Mutating a minibinder against an archaeal DUF1284 protein

The target, a DUF1284 domain-containing protein from Candidatus Methanoperedenaceae, or possibly one domain of it: MIPKLRGHHLICLHFFKGEGYSEEFIKNIYNVLKNQKMKVADGADDICTKCPNLVEGKCASREYSDEDIRAQDTEALRLLELEPGMVVGWQNIAEMLPPILDEWRARFCNECKYSKVCFG

The starting minibinder: NEEEEEERRADIAADLFSIFIRIVFRTYGPDSDKGRFKWRVFRRYMHEAGSPQDFVNLMLSSFKKKFGDEEAVAELKKAFEEYLEEVEKEN

In silico complex, binder last:
Amino acid sequence: MIPKLRGHHLICLHFFKGEGYSEEFIKNIYNVLKNQKMKVADGADDICTKCPNLVEGKCASREYSDEDIRAQDTEALRLLELEPGMVVGWQNIAEMLPPILDEWRARFCNECKYSKVCFG
Amino acid sequence: NEEEEEERRADIAADLFSIFIRIVFRTYGPDSDKGRFKWRVFRRYMHEAGSPQDFVNLMLSSFKKKFGDEEAVAELKKAFEEYLEEVEKEN
Repeated sequence: MIPKLRGHHLICLHFFKGEGYSEEFIKNIYNVLKNQKMKVADGADDICTKCPNLVEGKCASREYSDEDIRAQDTEALRLLELEPGMVVGWQNIAEMLPPILDEWRARFCNECKYSKVCFG
Repeated sequence: NEEEEEERRADIAADLFSIFIRIVFRTYGPDSDKGRFKWRVFRRYMHEAGSPQDFVNLMLSSFKKKFGDEEAVAELKKAFEEYLEEVEKEN
């Protein structure tokens, strides 16, 4: 079974260091990341299904609206040149990151609470 | 059913894309115009193709027409066809 990942998860989870909302959330991420291929999702994905902030199919955190998160997804997909429904190798995405990572970090990581964990 | 078939086609397309990236990045580098011959092209041909072999044929024809590199085309063709043979053995 090929897990579904939304746009910003396709980038950010390459830098995942085991920080998250709960032990169940973190465990789910590790289980998803055991897979060699990921399906590009539009909206809530297989990570979101274990997220305490998921309400009626939308992510609702205190810092970001669902619209903000979807905008990040859109930019992630634009930078990666992927579209929802595509299946891509996890390692192939890693190979696509170096030329786009500076732009991604400048736009989305400067004020992210996980920035020092991912890049520290 | 249709969802399972669509997912199988997408899974095969991902493997073919992985093969393409490996050969093209090794030969030309990831920032070349050939390395940027891209998933949008793969997606278009995935919709046009009736079979995985038709998809491969469309991809190779388009790559050859745009870049003309006969050695790269031959290497891609060999790798794609070896992959498809393995896929058929699993069926």

The site spans strands and loops of the target and their neighbouring helices, mixing charged side chains with greasy ones. Initially, the binder's first helix lies against target K37, V87 and N92, while its second meets L82, E83 and M86. All structures and binding outcomes here come from computation, and none has been measured. Each candidate is built on the running best and compared with it. Mutations always belong to the binder.

1. D11E with A14I is expected to lower affinity for the target. In the binder's first helix, D11 forms a salt bridge with target K37, and A14 sits against K37 and V87. The candidate has no reliable placement. A longer acid could misalign the bridge, or isoleucine could crowd the strands, but the pair leaves the cause open.

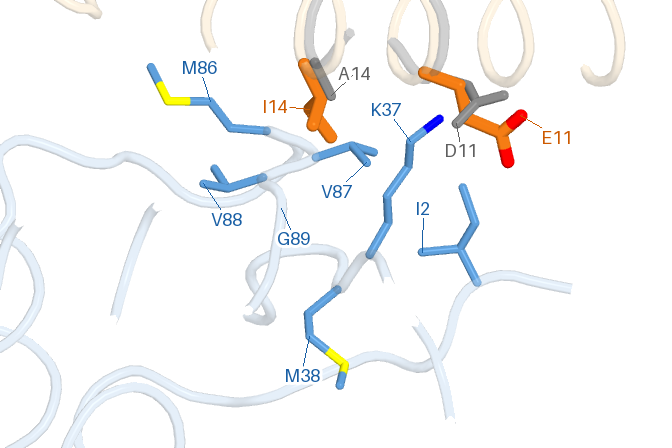
A14I and D11E overlaid on the earlier pose near target K37 and V87, with old side chains gray, new ones orange and target residues blue. Only one of the repeated predictions is pictured each time, with dashes for its possible hydrogen bonds; the text counts only contacts that most of the models share.

2. The R36N and R43T variant is predicted to bind less strongly than the running best. In the second helix, R36 only grazes target E81, whereas R43 rests on M86 and pairs with E83. Both positive charges disappear from beside an acidic loop, and the binding mode becomes uncertain.

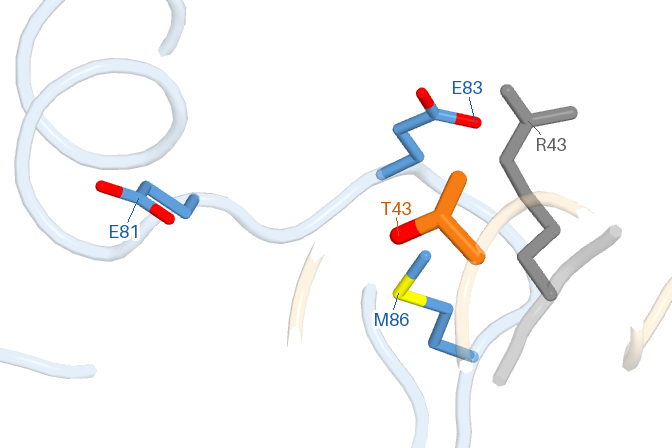
R43T overlaid on the earlier pose, near target E81, E83 and M86.

3. Predicted binding under R43H is impaired. This mutation comes alone, and it suffices to leave the pose unresolved. Histidine is shorter than arginine and mostly neutral, so it probably cannot both cover target M86 and pair with E83.

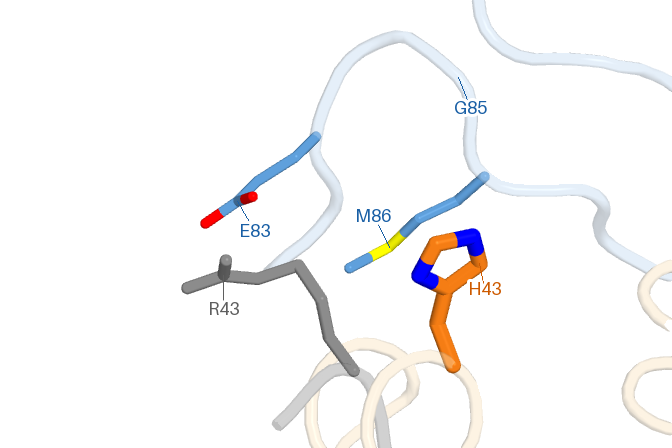
R43H beside target E83, G85 and M86.

4. F25V with W39M appears beneficial to predicted binding. Position 25 makes no consistent contact either way. W39 touches target L82, whereas M39 also reaches V88 and M96, suggesting that a flexible chain fits this hydrophobic patch better than a rigid ring. Binder E7 and R40 gain salt bridges to target K39 and E81 respectively, while D11 loses its packing against K37. Neither mutation is tested alone, and both are carried forward.

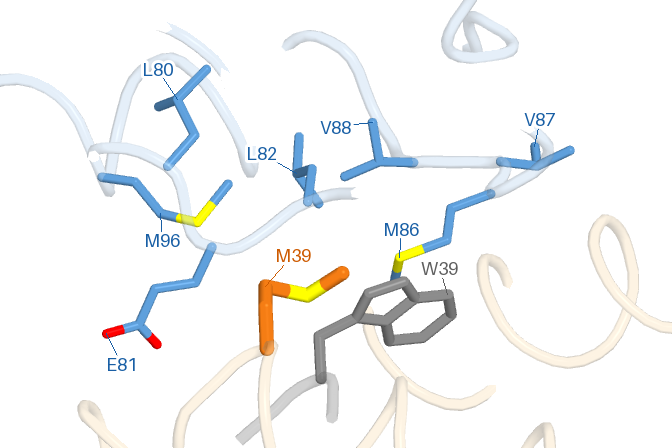
W39M among target L82, V88 and M96.

5. With D11Q and R43A, the modelled binder holds the target far less firmly. The mutations remove the charges that pair with target K37 and E83, and alanine is too short to replace arginine's cover of M86. No dependable pose emerges.

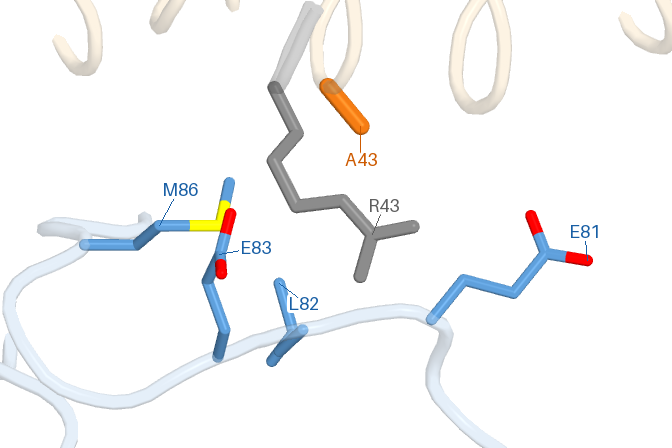
R43A overlaid on the earlier pose, near target E83 and M86.

6. For M39Q with H47E, the predicted call is sharply reduced binding. Glutamine brings a polar amide to methionine's place among target L82, V88 and M96. Glutamate replaces a hydrogen-bond partner of target E83 with a like charge. Either could explain why the candidate finds no settled position.

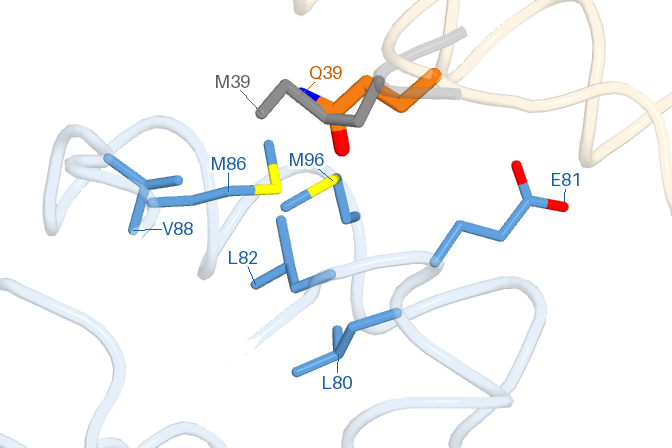
M39Q near target L82, V88 and M96.

7. I21M is expected to raise affinity. Both side chains merely brush target N92 and E95 from the first helix, and binder R40 loses its packing and salt bridge with E81. The contacts do not explain the gain. M21 joins the running best.

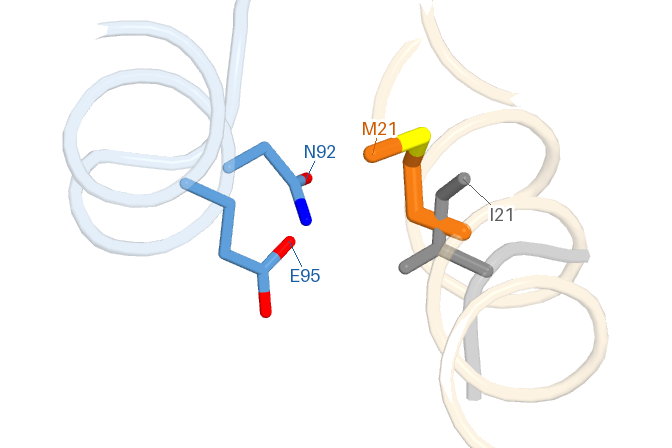
I21M beside target N92 and E95.

8. The D11A and R43M variant is computed to bind much less strongly. A11 gives up the salt bridge to target K37 and only skims the surface. M43 keeps contact with M86 but loses E81. The pose shifts, parting binder F42 from M86 and binder H47 from E83. Hydrophobic contact alone seems a poor substitute for these charged side chains.

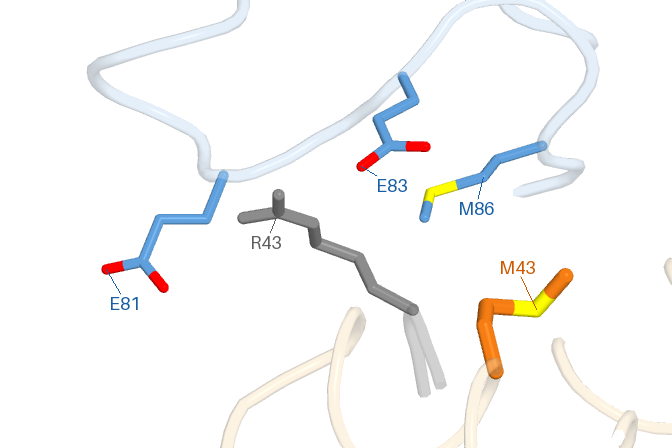
R43M near target E81, E83 and M86.

9. Modelled binding under D11E and R43F is impaired. E11 retains target I2 but loses K37 despite keeping its charge, and F43 retains M86 but loses E81. Binder K38 picks up a salt bridge to E81, and R40 meets E83. These gains apparently cannot offset the losses, which include binder F42 and M46 leaving M86, and M39 leaving E81.

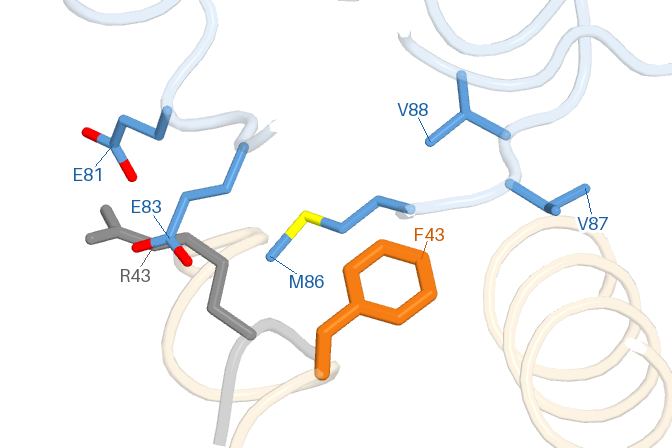
R43F near target E81, E83 and M86.

10. E7D with A10G appears highly detrimental to predicted binding. In the running best, E7 lightly touches target I2 and A10 rests on V87. Glycine removes that methyl contact and tends to loosen helices, while aspartate shortens the reach at position 7. The pose is uncertain, and either may contribute.

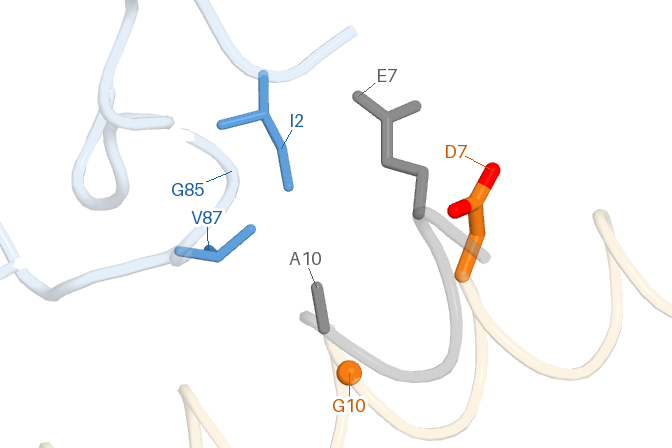
E7D and A10G near target I2, G85 and V87.

11. With M46S, the binder is predicted to hold the target less firmly. M46, in the second helix, lies against target M86, whereas serine makes no lasting contact. Binder H47 also loses its hydrogen bond to E83, though S18 gains one to N92. This single mutation suggests that nonpolar cover of M86 matters.

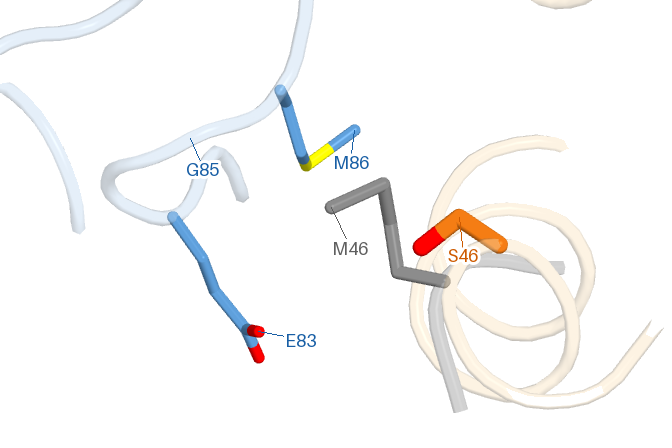
M46S near target E83 and M86.

12. For D11F with M39E, the prediction is greatly reduced binding. A bulky ring replaces the acid paired with target K37, and a negative charge replaces the methionine against E81, L82 and M96. Burying that charge beside E81 is probably costly, though the candidate yields no trustworthy pose to check.

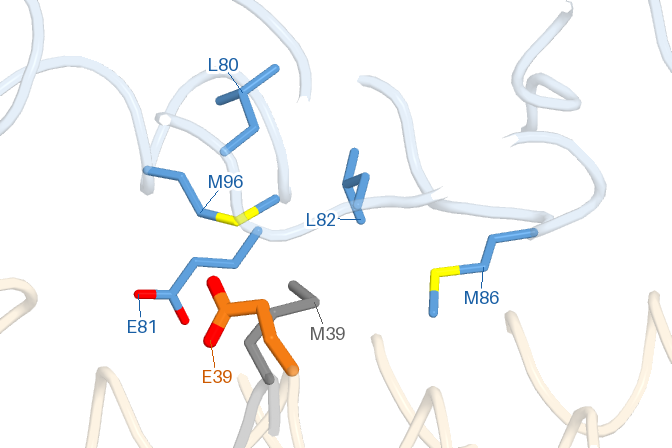
M39E near target E81, L82 and M96.

13. E7W with H47E is expected to lower affinity substantially. Tryptophan adds bulk near target I2, and glutamate again replaces the histidine bonded to E83. The placement is unresolved. Charge repulsion would fit both H47E candidates, but each carries a second mutation.

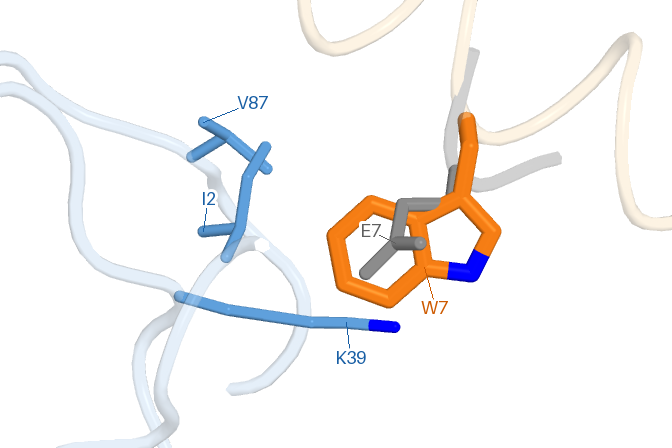
E7W near target I2, K39 and V87.

14. The D11P and R43Q variant is predicted to bind far less strongly. Proline removes the salt bridge to target K37 and likely distorts the first helix. Glutamine lacks arginine's reach and charge beside E81 and M86. No convincing complex forms in the model.

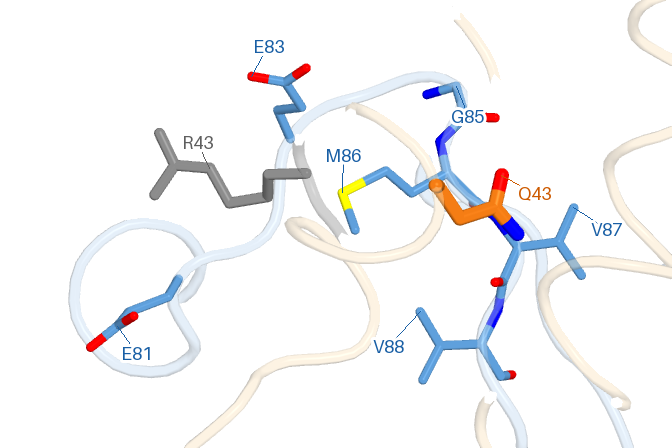
R43Q overlaid on the earlier pose, near target E81, E83 and M86.

15. Computed binding under D11S and S18I is improved. S11 hydrogen-bonds to target K37 in place of the salt bridge, so an acid here is dispensable in this pairing. S18 only grazes N92, whereas I18 lies against K37 and G89. Binder A14 and D15 also close onto K37, although R36 now approaches the like-charged target R78. Snugger packing around the lysine may explain the gain. Both mutations are kept.

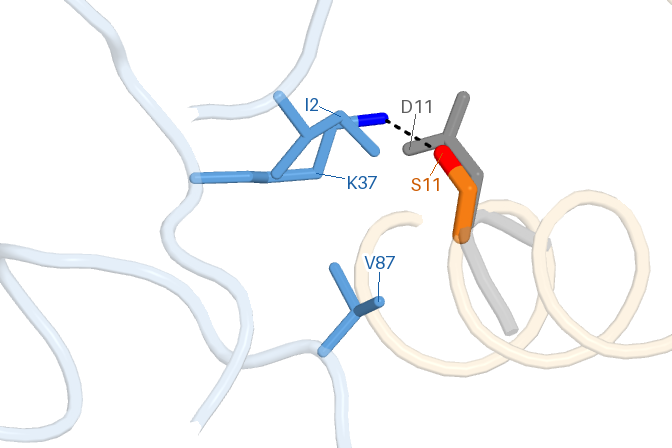
D11S beside target I2, K37 and V87.

16. D15E with V25I appears strongly detrimental to predicted binding. D15 packs against target K37 and forms a salt bridge with it, while V25 scarcely meets E95. Each mutation adds just one carbon, yet the pose becomes unreliable. The bridge may need aspartate's shorter length, but V25I cannot be excluded as the cause.

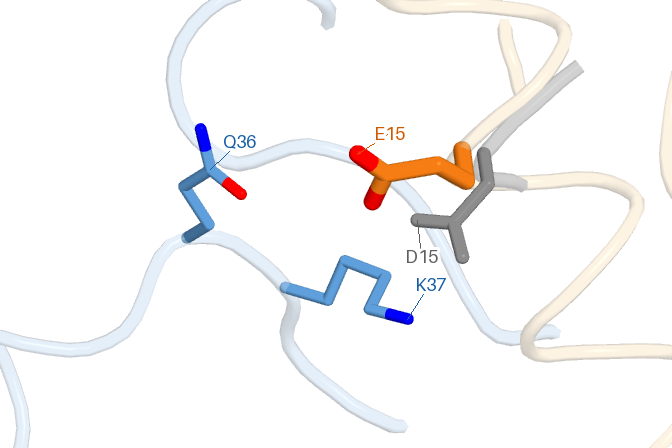
D15E overlaid on the earlier pose, near target Q36 and K37.

17. With S32P and A74E, the modelled binder holds the target more firmly. In a binder loop, S32 touches target P98, and P32 extends this contact to P99. Binder R36 gains packing on target L79 and a hydrogen bond to the R78 backbone. Position 74, in the fourth helix, has no stable contact before or after. Proline may stiffen the loop and help position R36, though its effect is not isolated. Both mutations are carried forward.

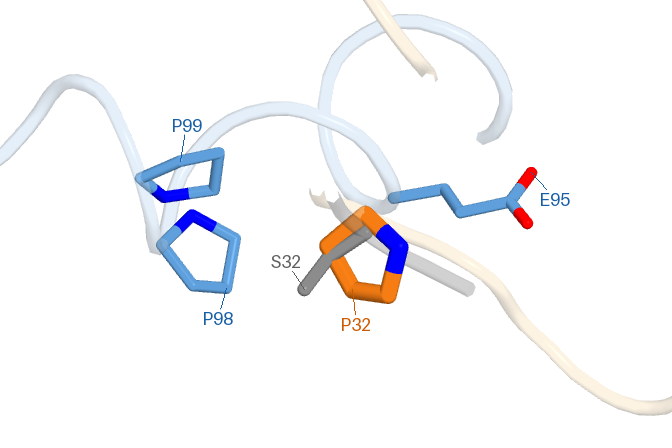
S32P near target E95, P98 and P99.

The best design overall is candidate 17, carrying D11S, S18I, I21M, F25V, S32P, W39M and A74E. Its interface is modelled with confidence, and it is predicted to bind far better than the start.

Its sequence: NEEEEEERRASIAADLFIIFMRIVVRTYGPDPDKGRFKMRVFRRYMHEAGSPQDFVNLMLSSFKKKFGDEEAVEELKKAFEEYLEEVEKEN

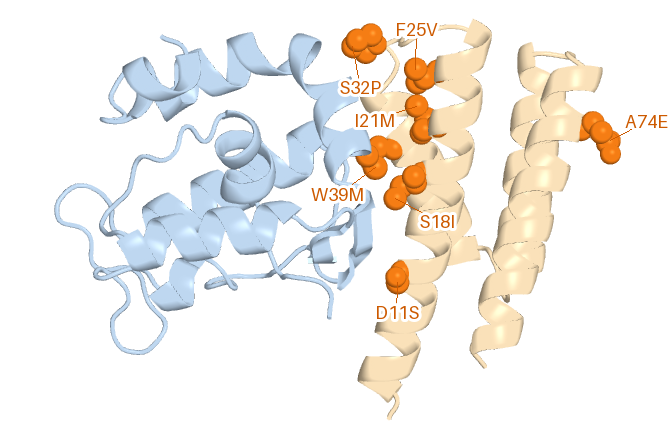
The final complex, with the target pale blue, the binder pale orange and side chains that differ from the start as orange spheres.

Along the binder's first helix, the predictions favor surrounding target K37 with a small polar S11, an acidic D15 and a hydrophobic I18. Alanines at 10 and 14 sit against target V87, while binder E7 pairs with target K39 and binder F17 rests on N92. In the loop, P32 meets target P98 and P99.

Along the second helix, they favor methionine at 39 for target L82, V88 and M96, and nonpolar F42 and M46 over target M86. The target's acidic loop suits positive charges and hydrogen-bond donors: binder R36, R40 and R43 pair with E81, and H47 bonds to E83.

The clearest things to avoid are replacing R43, since every candidate that does so is predicted to bind worse, and shrinking M46 to serine. Paired mutations also caution, less conclusively, against polar residues at 39, an acid at 47, glycine or proline in the first helix, and longer acids beside target K37.